# Redesigning a minibinder against histamine N-methyltransferase

The target was histamine N-methyltransferase from the sea cucumber *Holothuria leucospilota*, and the sequence used may represent one domain of the protein. The binding site was a largely helical surface, rich in lysine and arginine, and the binder was an 87-residue helical miniprotein.

Target sequence: MPIKYLEDSPSHYWKSHRAYRNNFYQCSHLCDIGQENFQRKVVEVLQKMDSLKILGIGSGKGELDCVNIRRMLTHFSHIDNTVVEPSIEAIQAYKSLISQRSPEHVTSLWHKETFQQYWRRRQSIGATNKFHFISAVHSLYYADKDGKSLGYLIDLLEKDGVMFIVIQNENSGLINLFSEFAEYFRHHPNNPSKLHTTSKVLKYLNEDGRVAHEVIRGRHQIDITSCFESESSEGSLTLDFLTNVIDFKSTVSSDILQLFLNYMKTPNCSEILSDGRIIFQEKWDAVIVRRK

Starting binder sequence: SRYEEQLERLESLRSLVKGENPELEEKMERYMEALKKVIESSGSDSEEAEKEAAERSDDFFDEVIELFDEGELDEPLFEELMHVEFM

Co-folded model of the target and the binder:
């Protein structure tokens, strides 16, 4: 019987996502550095001007982008918001969200394409405009192997401009899980055992002479105790979300399931609290890049 | 607030839900009413209002999922509605 992935069933995806969200432990679902950090590290670094030009790469539904746009509007009277996102569904959600929150102060331009397609189109028409701020939130995981995409993004950044990258750390519990079971995950859509992480981004930035960077570490903690309970539907759905597999517990052999569960309890993935709860540790980084 | 943003989004989607399914419309209105009560509440009333809103949210989004699985709700509208739960 073929393995079914969450992308094959939108309703199962949302049920799994709800179970995962219901197990948040002292965190929100957005990988947000917070208002104080964003103001200090991004807004106060940018030169004051009437209209700020921003670029969002792979912005999805735009939830974090909209939070950060609102923060920028405390210092800028208008935002020229360019969005590059291949999913029409995500663009539609983002359009609806931005029109609700900031309709008079944000002008948006929408590009339904990948960043690579956007870059090529810019070259073909001789576009020369640059951006004061570029946001790449969870959108660089599958960057090309030679790192050209980061170089192109730096090319698009104005002098003294800021690029804001959010990405999983190489020591995140989820990254460790994907890596430990890489043989299982290599057949998944987009093979999650091959994700680029903070270390790859930093290596490129350190070799590029045009930028300076700073890292702000975040964490995202999930109570996965129910994943270890044999009759928990919530635990089963949470496992489905973490593995991207519909009915993971019944799809894999009991031996494979036990290997996954045992590894998820190790310090590579989780912290076990004094009361016995198992808290899965996802680690993410905000990489703040400034063009010299 | 989060509750105000959810209520505002639901209001904008109301016309798309109208005429689709009476039970879904009723659950949507009950959820919106519960959200209004959270927004207007304070103190211990806030805790009770939030509990009610969570129950109405579950009722509504469970119906959205059920209708989608039954082929009674198209995927674009389903996705728009489910995004509200995660706002």
């Amino acid at each position: 019987m073929p393995i079914k992935y969450l992308e094959d069933s939108p309703s199962h995806y949302w049920k799994s996502h709800r179970a995962y969200r219901n197990n948040f432990y002292q965190c929100s679902h957005l990988c947000d550095i917070g208002q104080e950090n964003f103001q200090r590290k991004v807004v106060e670094v940018l030169q004051k001007m009437d209209s700020l030009k921003i670029l969002g790469i792979g912005s999805g539904k735009g939830e974090l982008d909209c939070v950060n746009i609102r923060r920028m509007l405390t210092h800028f009277s208008h935002i020229d918001n360019t969005v590059v996102e291949p999913s029409i569904e995500a663009i539609q959600a983002y359009k609806s969200l931005i029109s609700q929150r900031s309709p008079e102060h944000v002008t948006s331009l929408w590009h339904k394409e990948t960043f690579q397609q956007y870059w090529r189109r810019r070259q073909s028409i001789g576009a020369t405009n640059k951006f004061h701020f570029i946001s790449a939130v969870h959108s660089l995981y599958y960057a090309d192997k030679d790192g050209k995409s980061l170089g192109y993004l730096i090319d698009l950044l104005e002098k003294d401009g800021v690029m804001f990258i959010v990405i999983q750390n190489e020591n995140s519990g989820l990254i460790n899980l994907f890596s430990e079971f890489a043989e299982y995950f290599r057949h998944h859509p987009n093979n999650p055992s091959k994700l680029h992480t903070t270390s790859k981004v930093l290596k490129y930035l350190n070799e590029d002479g045009r930028v300076a960077h700073e890292v702000i570490r975040g964490r995202h903690q999930i109570d996965i105790t129910s994943c270890f309970e044999s009759e928990s539907s919530e635990g089963s759905l949470t496992l489905d979300f973490l593995t991207n597999v519909i009915d993971f517990k019944s799809t894999v052999s009991s031996d494979i399931l036990q290997l996954f569960l045992n590894y998820m309890k190790t310090p590579n993935c989780s912290e076990i609290l004094s009361d016995g709860r198992i808290i899965f540790q996802e680690k993410w980084d905000a990489v703040i890049v400034r063009r010299k | 607030s989060r509750y105000e943003e959810q209520l505002e989004r639901l209001e904008s989607l109301r016309s798309l839900v109208k005429g689709e399914n009476p039970e879904l419309e009723e659950k949507m209105e009950r959820y919106m009413e519960a959200l209004k009560k959270v927004i207007e509440s304070s103190g211990s009333d806030s805790e009770e209002a939030e509990k009610e809103a969570a129950e109405r949210s579950d009722d509504f989004f469970d119906e959205v999922i059920e209708l989608f699985d039954e082929g009674e709700l198209d995927e674009p509208l389903f996705e728009e509605l489910m995004h509200v739960e995660f706002m």

One part of the site comprised target Pro10, Ser11, Trp14, Lys15, His17, Arg18 and Arg21, together with Lys61 from a loop. It faced mainly binder helices 3 and 4. Another part, including target Arg70, Ser96, Gln100 and Arg101, faced binder helix 1.

All structures and outcomes were computed, not measured in an assay. Each mutant was made from, and compared with, the best design so far, called the incumbent. Substitutions always refer to the binder.

## 1. Phe68→Leu

Phe68→Leu was predicted to disfavor complex formation. Phe68, in helix 3, had rested against target Pro10 and Ser11, whereas the mutant could not be placed reliably on the target. Aromatic rings stack well on proline, and the smaller, branched leucine probably could not supply the same flat surface. The starting design remained the incumbent.

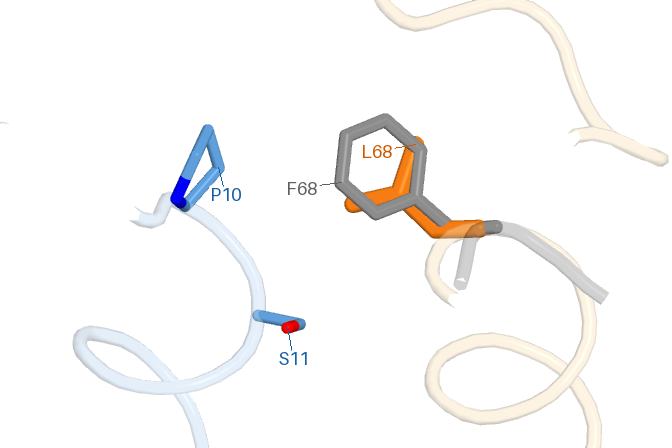
Phe68→Leu is shown with the old side chain in gray, the new one in orange, and target Pro10 and Ser11 in blue. Dashes in these pictures mark polar contacts in a single prediction; the text counts only contacts that most of the models share.

## 2. Phe78→Leu

In the predictions, Phe78→Leu appeared to boost binding. Phe78, in helix 4, had touched target Pro10, Ser11 and Trp14, and leucine gave up only Ser11. Elsewhere, binder Asp58 gained a salt bridge to target Arg18, binder Ile65 reached target Trp14, and binder Glu75 met target Pro10. A smaller hydrophobic side chain may have let both helices settle more closely. This mutant became the incumbent.

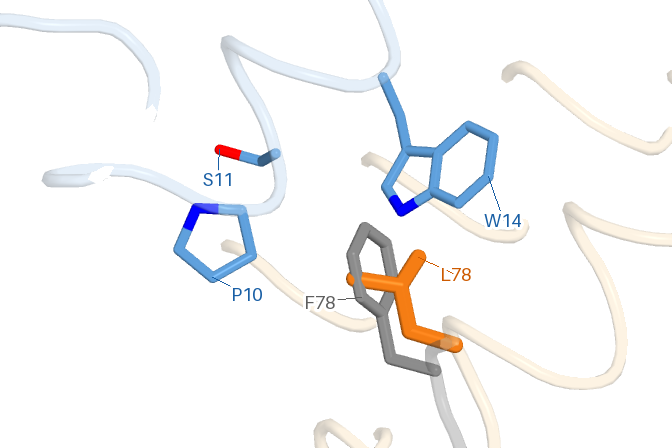
Phe78→Leu is shown beside target Pro10, Ser11 and Trp14.

## 3. Asp69→Asn and Glu75→Arg

With Asp69→Asn and Glu75→Arg in place, the target was predicted to be engaged far worse than by the incumbent. Asp69, in helix 3, had made a hydrogen bond to target Ser11 and a salt bridge to target Lys15, while Glu75, in helix 4, had touched target Pro10. No dependable arrangement emerged for the mutant. Removing two negative charges and adding a positive one plausibly suited this basic surface poorly, although the two effects could not be separated. Both substitutions were discarded.

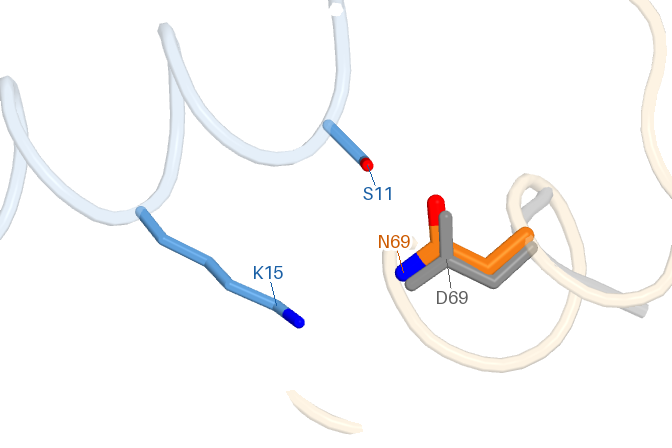
Asp69→Asn is shown near target Ser11 and Lys15, with the mutant laid onto the incumbent's pose.

## 4. Ile65→Leu

When Ile65→Leu was modeled, the stability of the complex was essentially unaffected. This helix 3 side chain kept its contact with target Lys15 and exchanged target Trp14 for Arg18. Binder Phe86 lost a backbone hydrogen bond to target His29. Leucine has the same volume as isoleucine and apparently filled the space comparably. The incumbent, with Ile65, was retained.

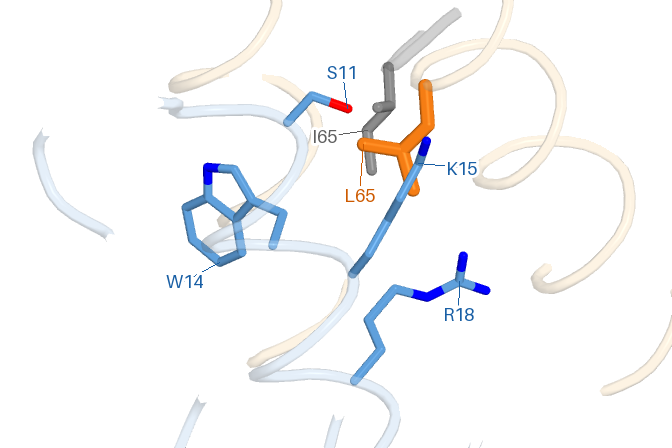
Ile65→Leu is shown among target Ser11, Trp14, Lys15 and Arg18.

## 5. Phe68→Leu in the Leu78 background

Phe68→Leu, now alongside binder Leu78, was predicted to disfavor complex formation strongly. Once more, replacing the ring that lay on target Pro10 and Ser11 left the binder's position uncertain. A loss in both backgrounds suggested that hydrophobic character alone was insufficient here. Phe68 stayed.

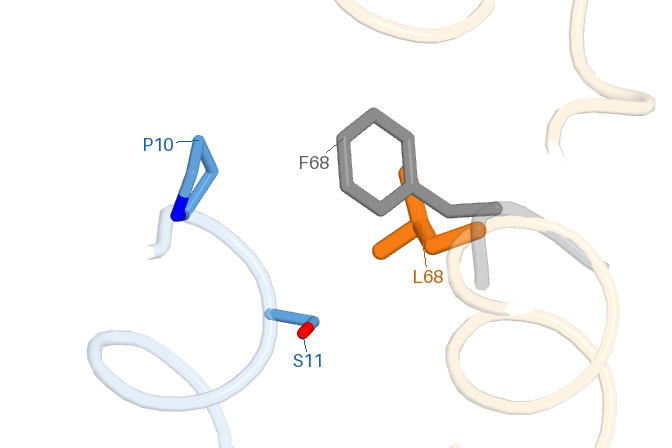
Phe68→Leu is shown beside target Pro10 and Ser11, with the mutant superimposed on the incumbent's pose.

## 6. Glu85→Gln

According to the calculation, Glu85→Gln appeared to compromise binding. Glu85, in helix 4, had lain against target Arg18 and formed a salt bridge with it. Glutamine preserved the packing, replaced the bridge with a hydrogen bond, and added a backbone hydrogen bond to target Arg21. Target Arg18 also gained binder Phe61 as a neighbor but lost binder Phe86. The new polar contacts may not have repaid the loss of the ion pair and the shift in packing. The incumbent stood.

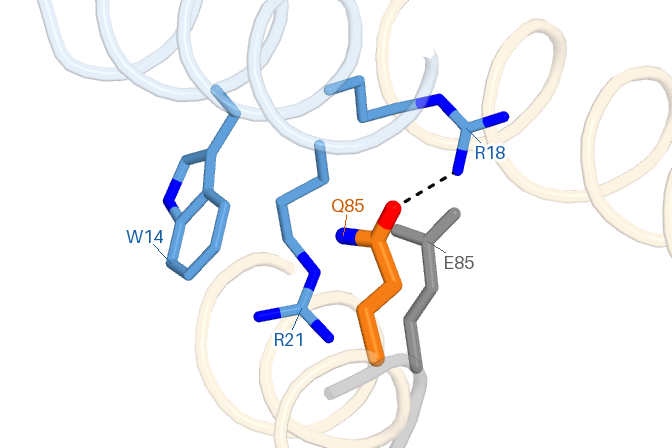
Glu85→Gln is shown with target Trp14, Arg18 and Arg21.

## 7. Arg9→Tyr

With Arg9→Tyr in place, predicted engagement of the target was worse than the incumbent's. Arg9, in helix 1, had hydrogen-bonded to target Ser96 and leaned on target Gln100. Tyrosine touched both but made no hydrogen bond, and binder Glu5 lost its backbone hydrogen bond to target Gln100. A rigid ring seemed less suited to this polar patch than a flexible hydrogen-bond donor. Arg9 was kept.

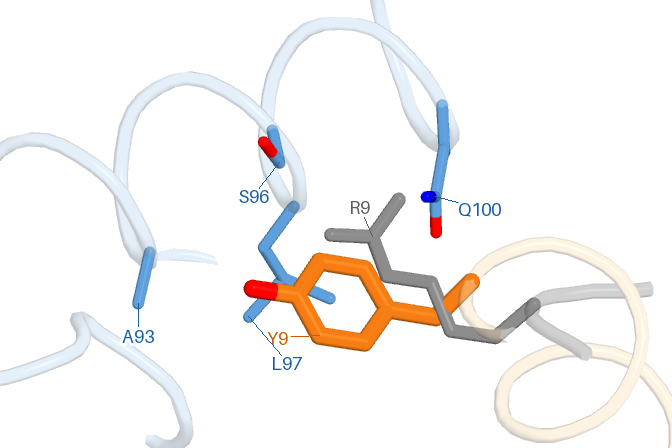
Arg9→Tyr is shown facing target Ala93, Ser96, Leu97 and Gln100.

## 8. Leu78→Phe and Glu85→Gln

When Leu78→Phe and Glu85→Gln were modeled together, the complex was greatly destabilized. Leu78 had contacted target Pro10 and Trp14, and Glu85 had paired with target Arg18. The mutant's contacts could not be assigned with confidence. Phe78 and Gln85 had each been the poorer choice in single comparisons, so both probably contributed. Neither was carried forward.

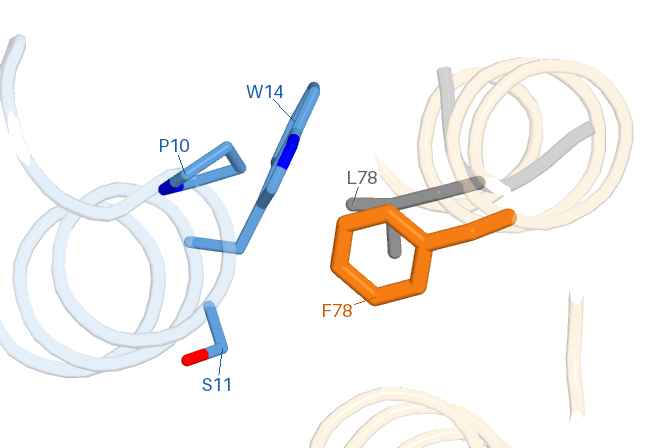
Leu78→Phe is shown next to target Pro10, Ser11 and Trp14.

## 9. Asp58→Asn

Asp58→Asn was predicted to leave complex formation largely unaffected. In helix 3, the salt bridge to target Arg18 became a hydrogen bond. In helix 1, binder Arg2 was no longer close to the like charge of target Arg21, but binder Arg9 approached target Arg101, and hydrogen bonds to target Ser96 and Gln100 disappeared. The charge of Asp58 seemed dispensable, perhaps because binder Asp62 and Glu85 could also pair with target Arg18. The incumbent was unchanged.

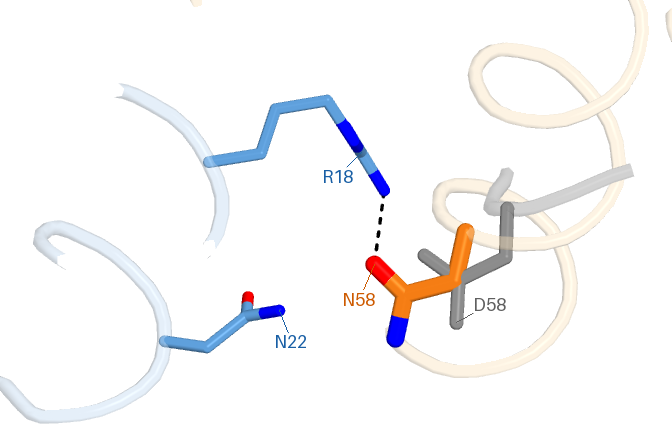
Asp58→Asn is shown near target Arg18 and Asn22.

## 10. Arg2→Met and Met82→Val

In the predictions, Arg2→Met with Met82→Val appeared to compromise binding severely. Arg2, in helix 1, had sat near the positive charge of target Arg21, and Met82, in helix 4, had lain against target Trp14 and Arg18. The mutant found no well-defined position. Valine is short and favors helices less than methionine does, which may have outweighed any relief of repulsion, but neither substitution was tested alone. Both were dropped.

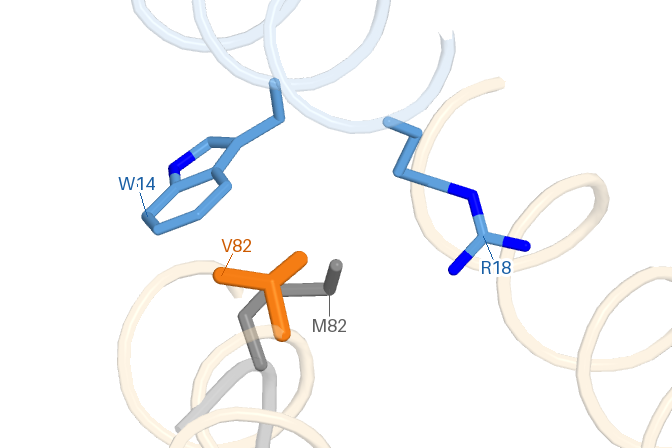
Met82→Val is shown beside target Trp14 and Arg18.

## 11. His83→Phe

With His83→Phe in place, the target was predicted to be engaged better than by the incumbent. His83, in helix 4, had touched only target Lys61, whereas phenylalanine also reached target Glu63 and Leu97. Binder Phe61 gained contact with target Arg18. The larger, nonpolar ring probably covered the leucine and the hydrocarbon stems of the charged residues more fully. This mutant became the incumbent.

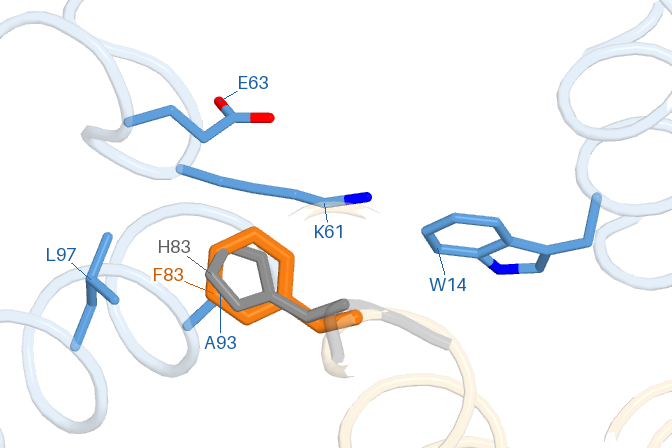
His83→Phe is shown among target Trp14, Lys61, Glu63, Ala93 and Leu97.

## 12. Glu79→Phe

When Glu79→Phe was modeled, the complex was destabilized. Glu79, in helix 4, had both touched and hydrogen-bonded to target Trp14, while forming a salt bridge with target Lys61. Phenylalanine contacted those residues plus target Glu89 and Ala93, but could make neither polar bond. Losses elsewhere included the salt bridge from binder Asp69 to target Lys15. Broader packing apparently did not compensate for well-matched polar partners, and Glu79 was retained.

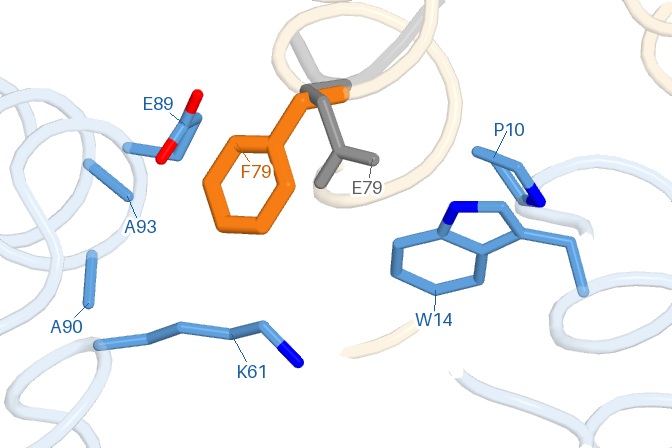
Glu79→Phe is shown with target residues including Trp14, Lys61, Glu89 and Ala93.

## 13. Ile65→Val

Ile65→Val was predicted to disfavor complex formation strongly. Valine, one carbon smaller, still touched target Ser11 and Lys15 but no longer reached Trp14. Binder Arg9 lost its packing against target Gln100, and binder Glu85 its backbone hydrogen bond to target Arg21. Leucine had also lost the Trp14 contact without penalty, so side-chain volume may have mattered more than that particular partner. The contacts did not fully explain the size of the effect. Ile65 stayed.

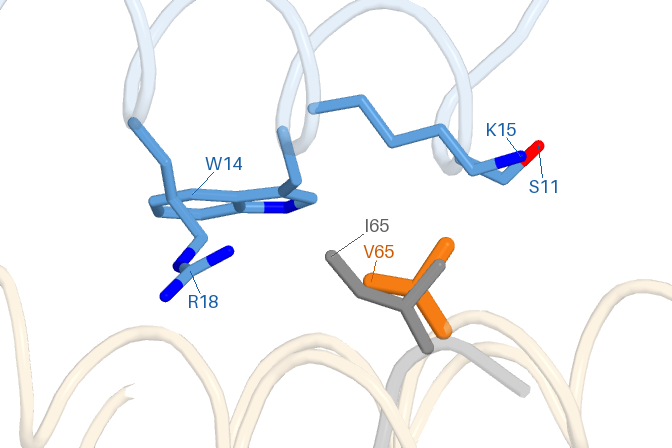
Ile65→Val is shown against target Ser11, Trp14, Lys15 and Arg18.

## 14. Ser44→Gly and Met82→Asn

According to the calculation, Ser44→Gly with Met82→Asn appeared to compromise binding greatly. Ser44, in helix 3, had made no consistent contact with the target, whereas Met82 had covered target Trp14 and Arg18. The mutant's placement was too uncertain to interpret. A short, polar asparagine would be expected to cover tryptophan poorly, although its effect was not isolated. The incumbent stood.

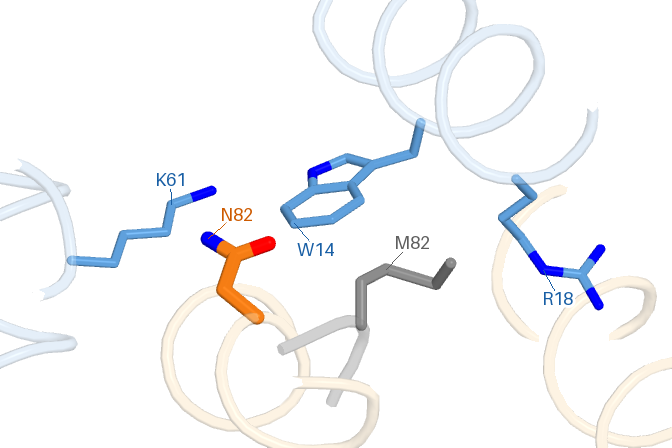
Met82→Asn is shown near target Trp14, Arg18 and Lys61, with the mutant overlaid on the incumbent's pose.

## 15. Ser44→Gly and Glu85→Leu

With Ser44→Gly and Glu85→Leu in place, predicted engagement of the target was far better than the incumbent's. Binder position 44 still lacked a consistent partner. Leu85 gave up glutamate's salt bridge and packing with target Arg18 and its backbone hydrogen bond to target Arg21, which it now only grazed. Meanwhile, binder Phe61 spread onto target Trp14 and Lys15, and binder Phe86 gained a backbone hydrogen bond to target Arg21. Binder Ile65, Asp69 and Glu75 lost their respective contacts with target Trp14, Lys15 and Pro10.

Leucine favors helices and may have helped reseat the binder, or glycine may have acted indirectly. Neither could be credited alone, and the contacts did not readily account for so large a gain. Both were carried forward.

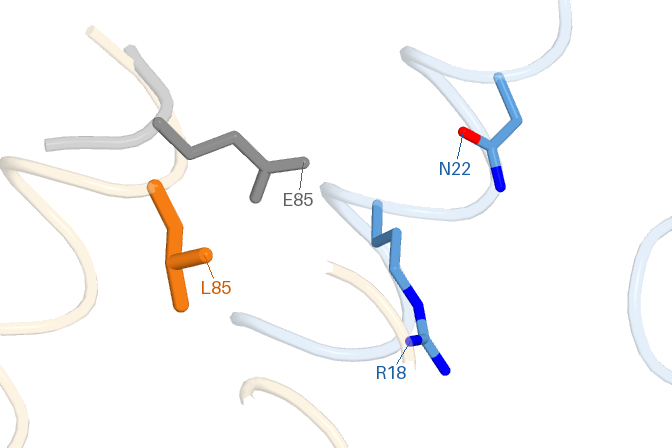
Glu85→Leu is shown near target Arg18 and Asn22.

## The resulting design and what the target favored

Mutant 15 was the best design overall. It carried Ser44→Gly, Phe78→Leu, His83→Phe and Glu85→Leu, and was predicted to bind far better than the starting design, with a confidently modeled interface.

Final binder sequence: SRYEEQLERLESLRSLVKGENPELEEKMERYMEALKKVIESSGGDSEEAEKEAAERSDDFFDEVIELFDEGELDEPLLEELMFVLFM

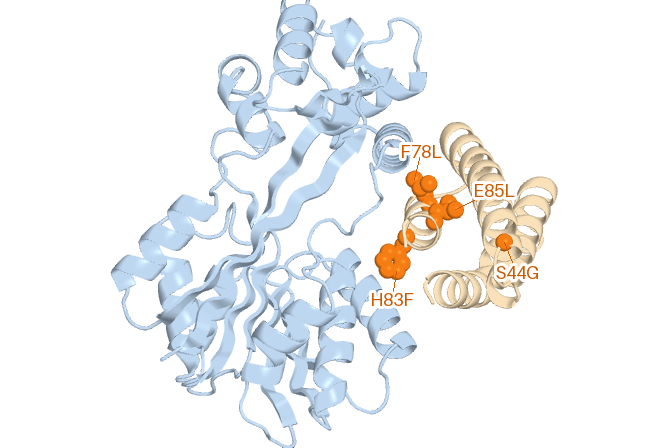
The final complex is shown with the target in pale blue, the binder in pale orange, and the side chains that differ from the start as orange spheres.

The predictions favored a hydrophobic cluster around target Trp14, supplied by binder Phe61, Leu78, Met82 and Phe86. Size and shape were specific to each binder position: leucine was preferred to phenylalanine at 78, phenylalanine to leucine at 68, against target Pro10, and phenylalanine to histidine at 83, beside target Lys61 and Glu63. Binder position 65 accepted isoleucine or leucine. Leu85 was favored together with Gly44, whereas Gln85 was not favored.

Around this cluster, the favored design met the basic surface with acidic side chains. Binder Glu79 paired with target Lys61, binder Asp58 and Asp62 with target Arg18, and binder Glu5 with target Arg70 and Arg101, although asparagine served about as well at 58. Binder Asp69 and Arg9 hydrogen-bonded to target Ser11 and Ser96, respectively. The roles of binder Glu5, Phe61, Asp62 and Phe86 were inferred from contacts alone.

The predictions argued against shrinking binder Ile65 or Phe68 and against trading the polar bonds of Arg9 or Glu79 for aromatic bulk. Less directly, from double mutants, they also argued against shortening binder Met82 or making positions 69 and 75 more positive.